Researcher: The target is a rubrerythrin diiron-binding domain-containing protein from unclassified Caudoviricetes: MLKPSDLTKAELLQVVEMLAEAANEYYLDRALGRIEMQRNDAHYARCRKLIDEERRHTEAYFELLRPYDGQSITNIPLNVAKRAQAEWEKARSAGKEWDKLNGIRQKGKKM

The starting nanobody, numbered sequentially, is: QVQLQESGGGLVQAGGSLRLSCAASGNSYSYSAMGWYRQAPGKEREFVAAITWAGRTLYADSVKGRFTISRDNAKNTVYLQMNSLKPEDTAVYYCASATRNYWGQGTQVTVSS

Modelled complex:
């Protein structure tokens, strides 16, 4: 027996249209409302995970650089600088993805 | 939508002090690293100081010991206390969400000799 997860997007849409024709408006509204709640819960959980990732990698970056705080950047050993850059890139990636999921754009961006 | 608004800049004599403030709208940016950067006329923008949500800080060598960054997470506000100011500190100071490349409009700090 086919499960909903076995269907293509087009096939799922067809099933929804068939249900709308066969069922009264009440049951369709309830089904659509449940799907919206599930999407909101997943969205919130993903956004929280991204914030936690950004924080974790940001803190790691700062810890790697702490021994060199207030010093010339030339004092940072190359291996430490590479590890720090990797942490920074992970933090930025999480932050960019959070912004994308929430439709945030920078105003007054300067190059 | 997130906006960063700097305040507290101005004209001050060498050896004086100023306190800059950066108010952030939107919770996500108050939870990441926030920083101060500056740009003097004819020079590239340079890092000044940054602070994480946990309160970890980093400073440029040119300001360490004279400037103090802090944050009030309840107010989504980051501060830069600038002491022992020198003419070399003259610049437009920008607040930024360091990991997200969001910038305020800047506030002018001018230190007269």
């Amino acid at each position: 027996m086919l499960k909903p997860s076995d269907l293509t997007k087009a096939e799922l849409l067809q099933v929804v249209e068939m249900l709308a024709e066969a069922a009264n408006e009440y049951y369709l509204d309830r089904a659509l409302g449940r799907i919206e709640m599930q999407r909101n819960d997943a969205h919130y959980a993903r956004c929280r995970k991204l914030i936690d990732e950004e924080r974790r990698h940001t803190e790691a970056y700062f810890e790697l650089l702490r021994p060199y705080d207030g010093q010339s950047i030339t004092n940072i050993p190359l291996n430490v600088a590479k590890r720090a850059q990797a942490e920074w890139e992970k933090a930025r990636s999480a932050g960019k993805e959070w912004d994308k999921l929430n439709g945030i754009r920078q105003k007054g961006k300067k190059m | 939508q997130v906006q960063l608004q700097e305040s507290g800049g101005g004209l001050v004599q060498a050896g004086g002090s100023l306190r800059l403030s950066c108010a952030a709208s939107g919770n996500s940016y108050s939870y990441s690293a926030m920083g101060w950067y500056r740009q003097a006329p004819g020079k590239e923008r340079e890092f000044v100081a940054a602070i994480t949500w946990a309160g970890r800080t980093l400073y440029a060598d040119s300001v360490k010991g004279r400037f103090t960054i802090s944050r009030d997470n309840a107010k989504n506000t980051v501060y830069l206390q600038m002491n022992s100011l020198k003419p070399e500190d003259t610049a437009v100071y920008y607040c930024a969400s360091a990991t997200r490349n969001y910038w305020g409009q800047g506030t002018q700090v001018t230190v007269s000799s």

Modeller: All structures and binding outcomes here are computed predictions, not measurements.

Researcher: Are methionine in place of the binder's Ser28 and tryptophan in place of Arg100 likely to harm binding?

Modeller: Yes, likely very harmful, so the starting design remains the incumbent. Ser28 has no steady contact, but Arg100 forms salt bridges with target Glu54 and Asp99 and rests against Gly95 and Trp98. The variant has no reliable placement. Losing the charge may explain that, though neither swap is isolated.

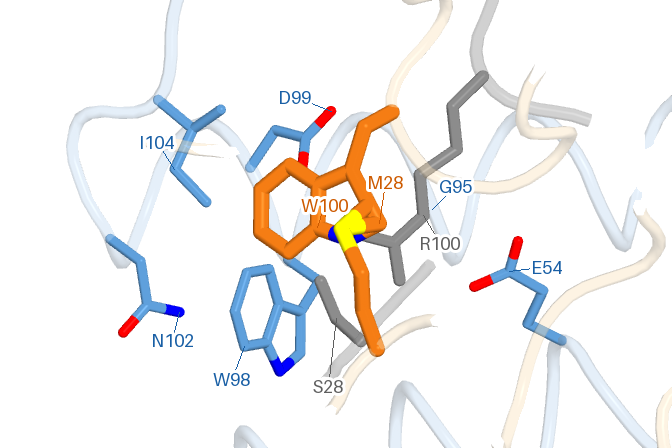
Tryptophan in place of Arg100 and methionine in place of Ser28, overlaid on the earlier pose, with old side chains gray, new ones orange and target residues, including Glu54 and Asp99, blue. These views use one predicted model apiece and draw its polar contacts as dashes; some don't hold up in repeat predictions, and the text doesn't count them.

Researcher: Suppose alanine were in place of Ser32. Would the binder be poorer?

Modeller: No, it is predicted to be better, and becomes the incumbent. Serine touches target Glu54; alanine also meets Arg55 and Thr58, and binder Tyr29 gains contact with target Ile51. A methyl may suit these side chains' carbon portions better than a hydroxyl.

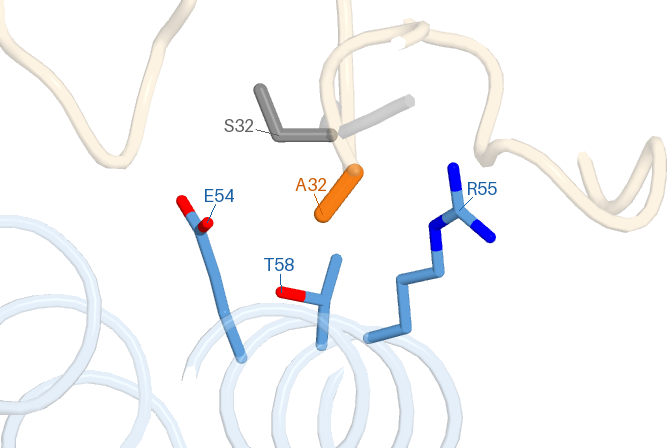
Alanine in place of Ser32, with target Glu54, Arg55 and Thr58.

Researcher: With lysine in place of Tyr29, leucine in place of binder Ile51 and isoleucine in place of Thr52, does it bind less well?

Modeller: Yes, far less well in prediction, with no convincing pose. In the incumbent, Tyr29 lies against target Ile51 and Trp98, binder Ile51 grazes target Phe62, and Thr52 hydrogen-bonds to target Glu59. Losing the ring or that hydrogen bond could be responsible.

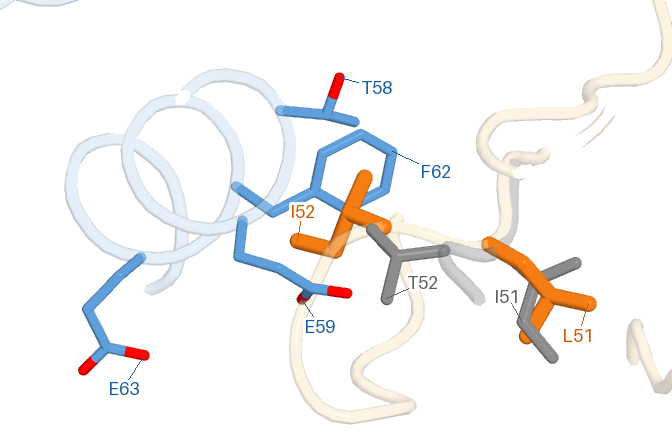
Isoleucine in place of Thr52 and leucine in place of Ile51, overlaid on the earlier pose by target Glu59 and Phe62.

Researcher: Up, down or flat: how do phenylalanine in place of Tyr29, asparagine in place of Ser30 and serine in place of Thr52 affect binding?

Modeller: Up, as modelled, and all three carry forward. Phe29 keeps the packing against target Ile51 and Trp98, and Ser52 keeps the hydrogen bond to target Glu59. New backbone hydrogen bonds join Asn30 to target Arg55, which Ser30 only brushes, and binder Trp53 to Glu59. These may help, but no single swap can take credit.

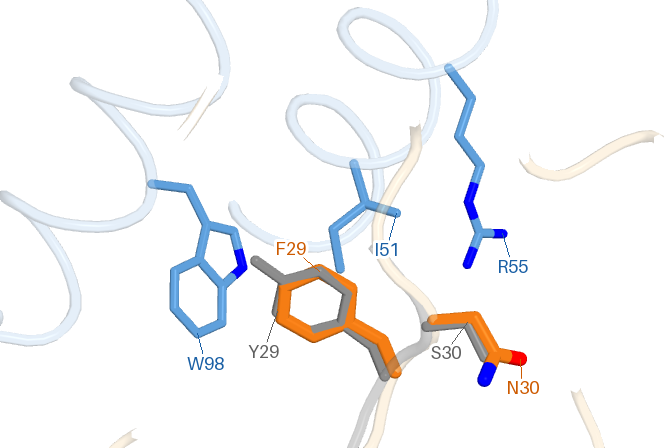
Phenylalanine in place of Tyr29 and asparagine in place of Ser30, with target Ile51, Arg55 and Trp98.

Researcher: Would you expect asparagine in place of Arg100 to help engagement?

Modeller: No, it should hinder it severely, and no dependable pose emerges. Short, neutral asparagine presumably cannot replace this CDR3 arginine's pairing with target Glu54 and Asp99.

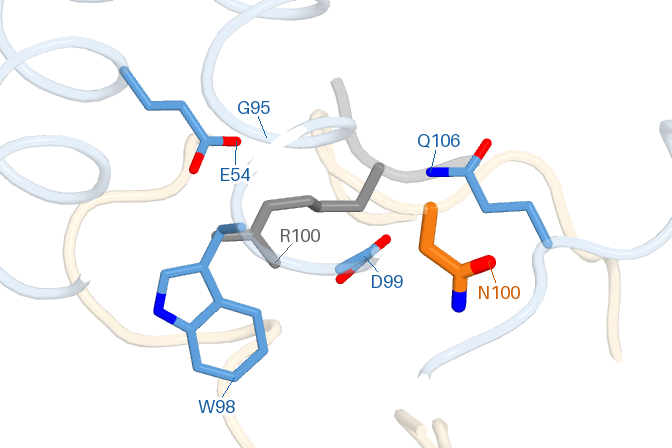
Asparagine in place of Arg100, overlaid on the earlier pose by target Glu54 and Asp99.

Researcher: Are tryptophan in place of Phe29, aspartate in place of Trp53 and histidine in place of Ala54 likely to be harmful?

Modeller: Yes, likely harmful. Asp53 gains a salt bridge with target Arg55, but position 29 loses target Trp98, and backbone hydrogen bonds vanish from binder positions 54 and 30 to target Glu59 and Arg55, respectively. The losses may outweigh the gain.

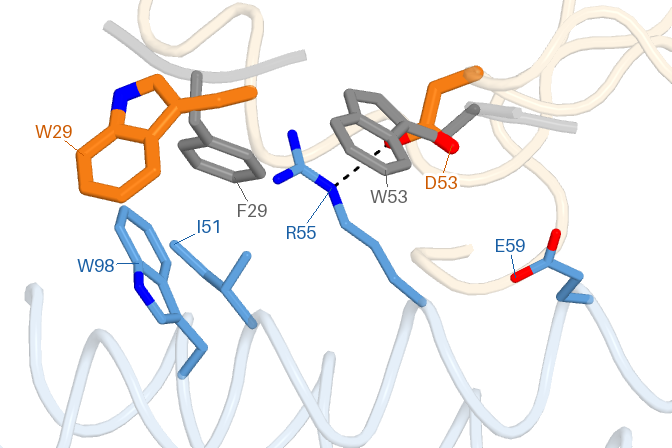
Tryptophan in place of Phe29 and aspartate in place of Trp53, with target Ile51, Arg55 and Trp98.

Researcher: Suppose proline were in place of Ala98 and aspartate in place of Asn101. Would binding suffer?

Modeller: No, predicted binding improves, making this the incumbent. Pro98 still sits against target Trp88 and adds a backbone hydrogen bond to Arg92. Position 101 trades contact with target Lys109 for a salt bridge to Arg92. Engaging that arginine plausibly explains the pair's benefit.

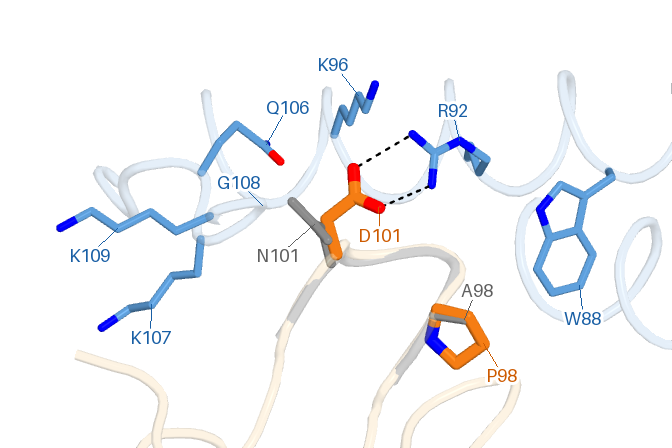
Aspartate in place of Asn101 and proline in place of Ala98, with target Trp88 and Arg92.

Researcher: Does a variant with aspartate in place of Ser52, lysine in place of Arg56 and isoleucine in place of Leu58 bind less well?

Modeller: Yes, computed binding is far weaker, despite new contacts elsewhere. Positions 52 and 56 lose their bonds to target Glu59, position 58 loses target Asp69, and binder Phe29 and Asn30 lose their hold. Aspartate may repel Glu59, though its share is uncertain.

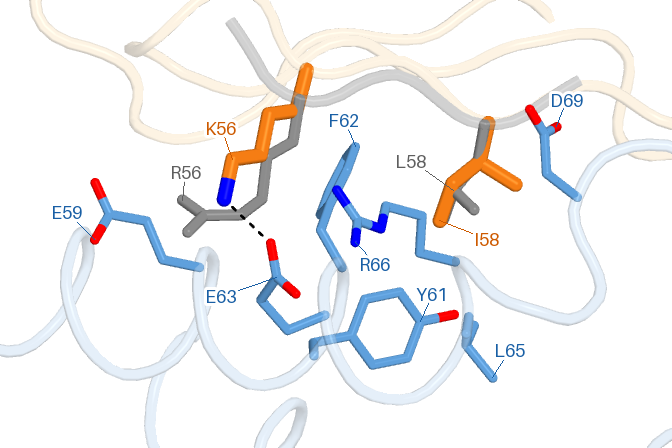
Isoleucine in place of Leu58 and lysine in place of Arg56, with target Glu59, Phe62 and Asp69.

Researcher: Up, down or flat for tryptophan in place of Leu58?

Modeller: Sharply down, in prediction. Leucine nestles against target Phe62, Leu65 and Asp69; tryptophan keeps only Phe62, and binder Arg56 ends up near the like-charged target Arg66. The ring is probably too bulky.

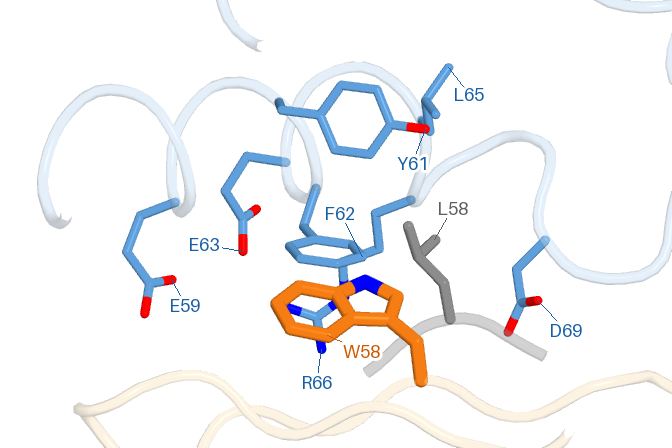
Tryptophan in place of Leu58, with target Phe62, Leu65 and Arg66.

Researcher: Would you expect phenylalanine in place of Tyr59 to help?

Modeller: No, modelled engagement seems unaffected, so tyrosine stays. Either residue bonds to target Asp69 and Gly70 through its backbone, which probably makes the hydroxyl dispensable.

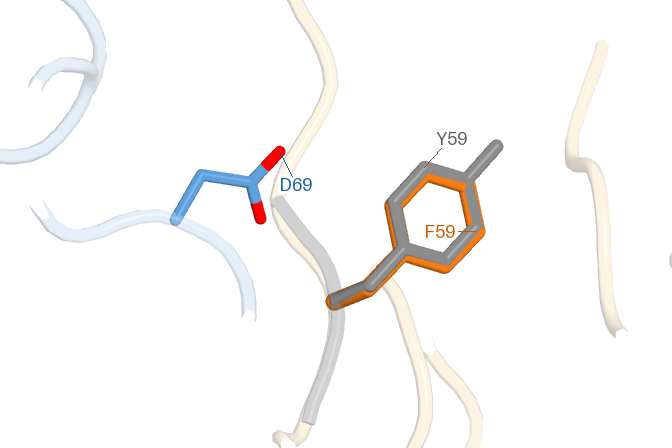
Phenylalanine in place of Tyr59, with target Asp69.

Researcher: Is glutamate in place of Asp101 likely to be harmful?

Modeller: No, likely neutral, and aspartate stays. Either acid pairs with target Arg92, suggesting charge matters more than length. Binder Pro98 loses its hydrogen bond to Arg92, while binder Arg45 gains one to target Met111.

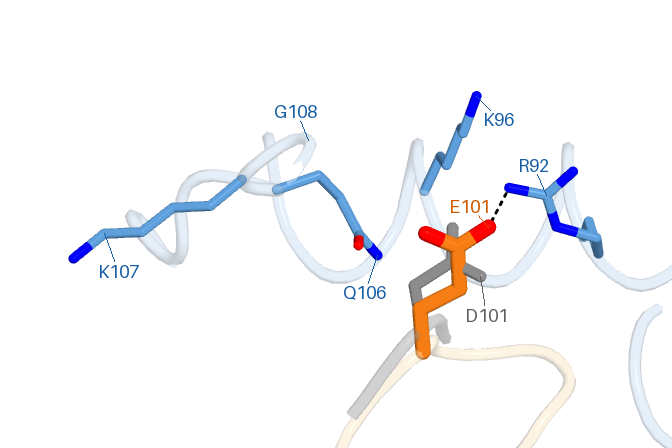
Glutamate in place of Asp101, with target Arg92.

Researcher: Suppose phenylalanine were in place of Trp53. Would the binder be poorer?

Modeller: No, it is predicted to be about as good, and the incumbent stands. Packing against target Arg55 and the backbone bond to Glu59 persist, so a smaller ring seems sufficient.

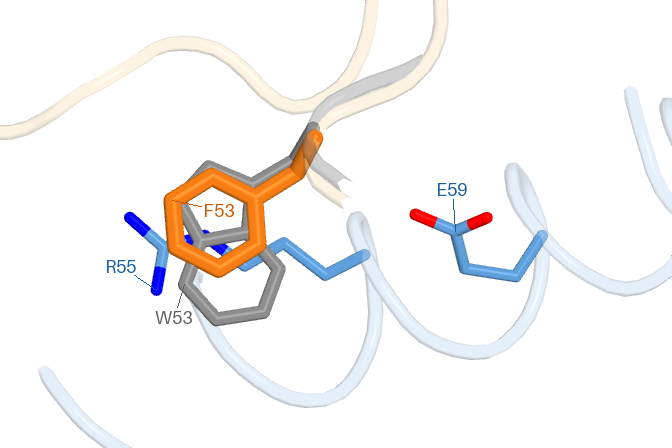
Phenylalanine in place of Trp53, with target Arg55 and Glu59.

Researcher: With phenylalanine in place of Arg100, does it bind less well?

Modeller: Yes, far less well as computed, with no trustworthy placement. Phenylalanine offers bulk but no charge for target Glu54 and Asp99. Like the asparagine result, this suggests the site needs a long, positive side chain.

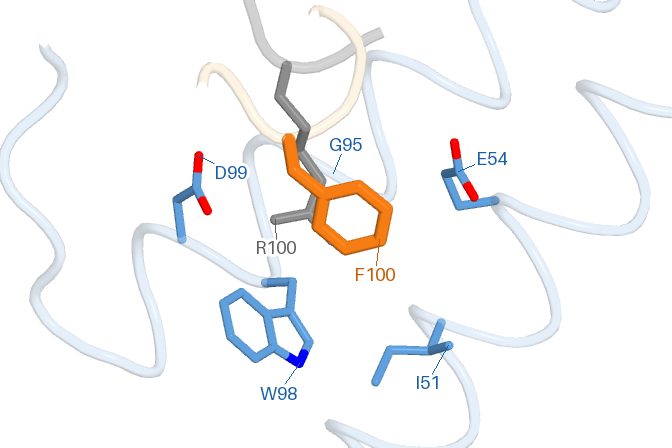
Phenylalanine in place of Arg100, with target Glu54, Trp98 and Asp99.

Researcher: Up, down or flat for serine in place of Ala50, glutamate in place of Leu58 and glutamate in place of Asp101?

Modeller: Far down in prediction, with the pose unresolved. Glu101 alone is neutral, which points to the other swaps. Ala50 and Leu58 both touch target Phe62, where polar replacements may fit poorly, and Glu58 could also repel target Asp69.

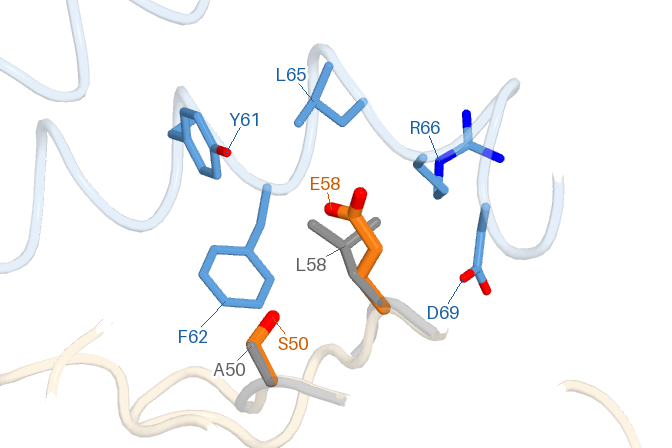
Glutamate in place of Leu58 and serine in place of Ala50, overlaid on the earlier pose by target Phe62 and Asp69.

Researcher: Would you expect glycine in place of Thr99 to help?

Modeller: No, it should hinder engagement. Threonine hydrogen-bonds to target Glu54 and leans on Trp88 and Arg92. Glycine loses that bond and only skims the surface, while binder Arg100 loses packing against target Glu54 and Trp98. New contacts, including a salt bridge from binder Asp101 to target Lys96, apparently cannot compensate.

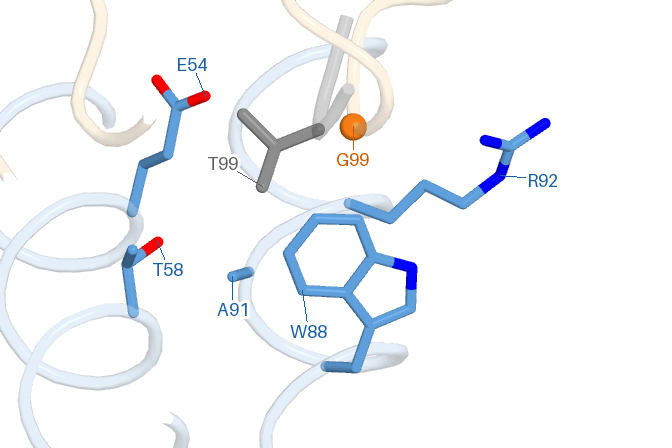
Glycine in place of Thr99, with target Glu54, Trp88 and Arg92.

Researcher: Is valine in place of the binder's Ile51 likely to be harmful?

Modeller: No, likely neutral, and isoleucine stays. Both scarcely reach target Phe62, so little seems at stake, although binder Trp103 loses contact with target Met111.

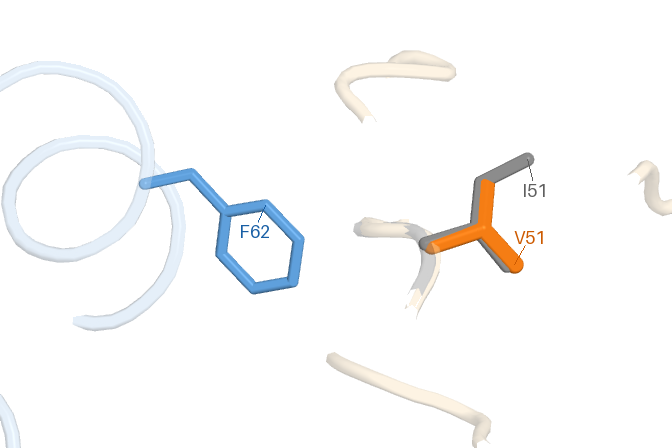
Valine in place of binder Ile51, with target Phe62.

Researcher: Suppose tyrosine were in place of Trp53 and leucine in place of Pro98. Would binding suffer?

Modeller: No, predicted binding is about the same, and neither swap is kept. Tyr53 preserves the contacts with target Arg55 and Glu59, and Leu98 those with target Trp88 and Arg92. Their hydrogen bonds use the backbone, which may explain the tolerance.

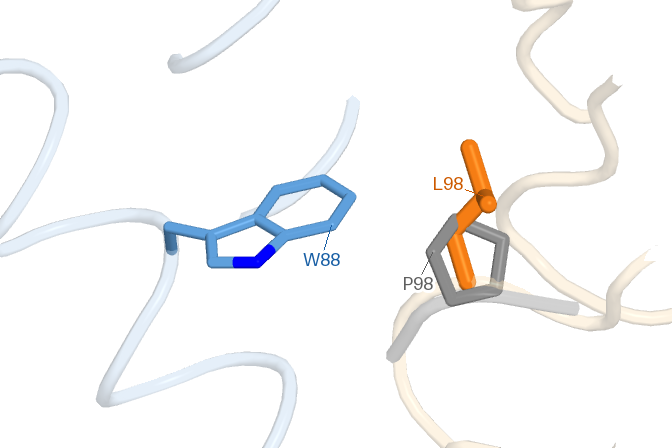
Leucine in place of Pro98, with target Trp88.

Researcher: With methionine in place of Ser52 and arginine in place of Leu58, does it bind less well?

Modeller: Yes, far less well by prediction, without a credible pose. Methionine cannot supply serine's hydroxyl to target Glu59, and arginine brings charge to the hydrophobic target residues Phe62 and Leu65. Either could be the cause.

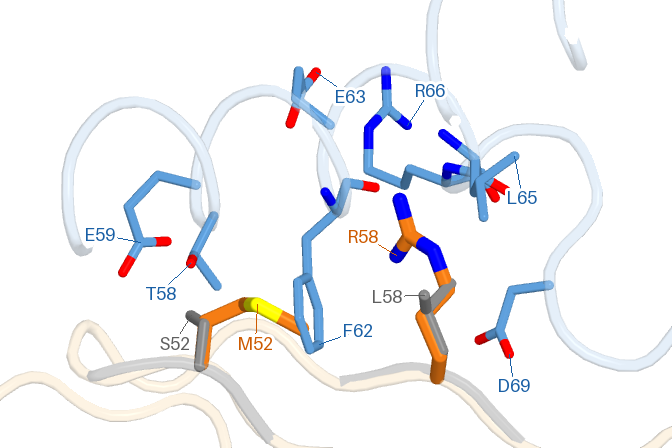
Arginine in place of Leu58 and methionine in place of Ser52, overlaid on the earlier pose by target Glu59, Phe62 and Leu65.

Researcher: Which design is best overall?

Modeller: The one carrying Phe29, Asn30, Ala32, Ser52, Pro98 and Asp101, predicted to bind far better than the start: QVQLQESGGGLVQAGGSLRLSCAASGNSFNYAAMGWYRQAPGKEREFVAAISWAGRTLYADSVKGRFTISRDNAKNTVYLQMNSLKPEDTAVYYCASPTRDYWGQGTQVTVSS

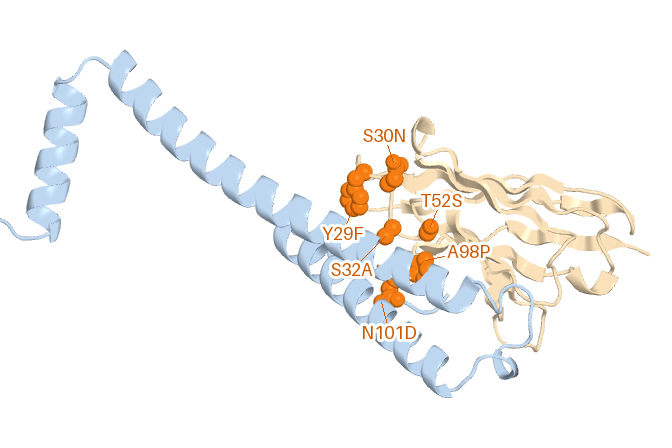
The final complex, target pale blue and binder pale orange, with side chains that differ from the start as orange spheres.

Researcher: What does this target want from a binder?

Modeller: In CDR3, the predictions favor arginine at 100 for target Glu54 and Asp99, threonine at 99 for target Glu54 and Trp88, and an acid at 101 for target Arg92. In CDR2, they favor leucine at 58 against target Phe62 and Leu65, a small hydroxyl side chain at 52 for target Glu59, an aromatic at 53 against target Arg55, and probably arginine at 56 for target Glu59 and Glu63. In CDR1, they favor alanine at 32 and, less certainly, asparagine at 30 and phenylalanine at 29, the latter against target Ile51 and Trp98.

Binder positions 51 and 59 tolerate conservative swaps, and 98 accepts proline or leucine. The predictions argue against neutral residues at 100, glycine at 99, and extra bulk at 58. On the weaker evidence of combined swaps, they also discourage charge at 58 and acidic or larger hydrophobic residues at 52.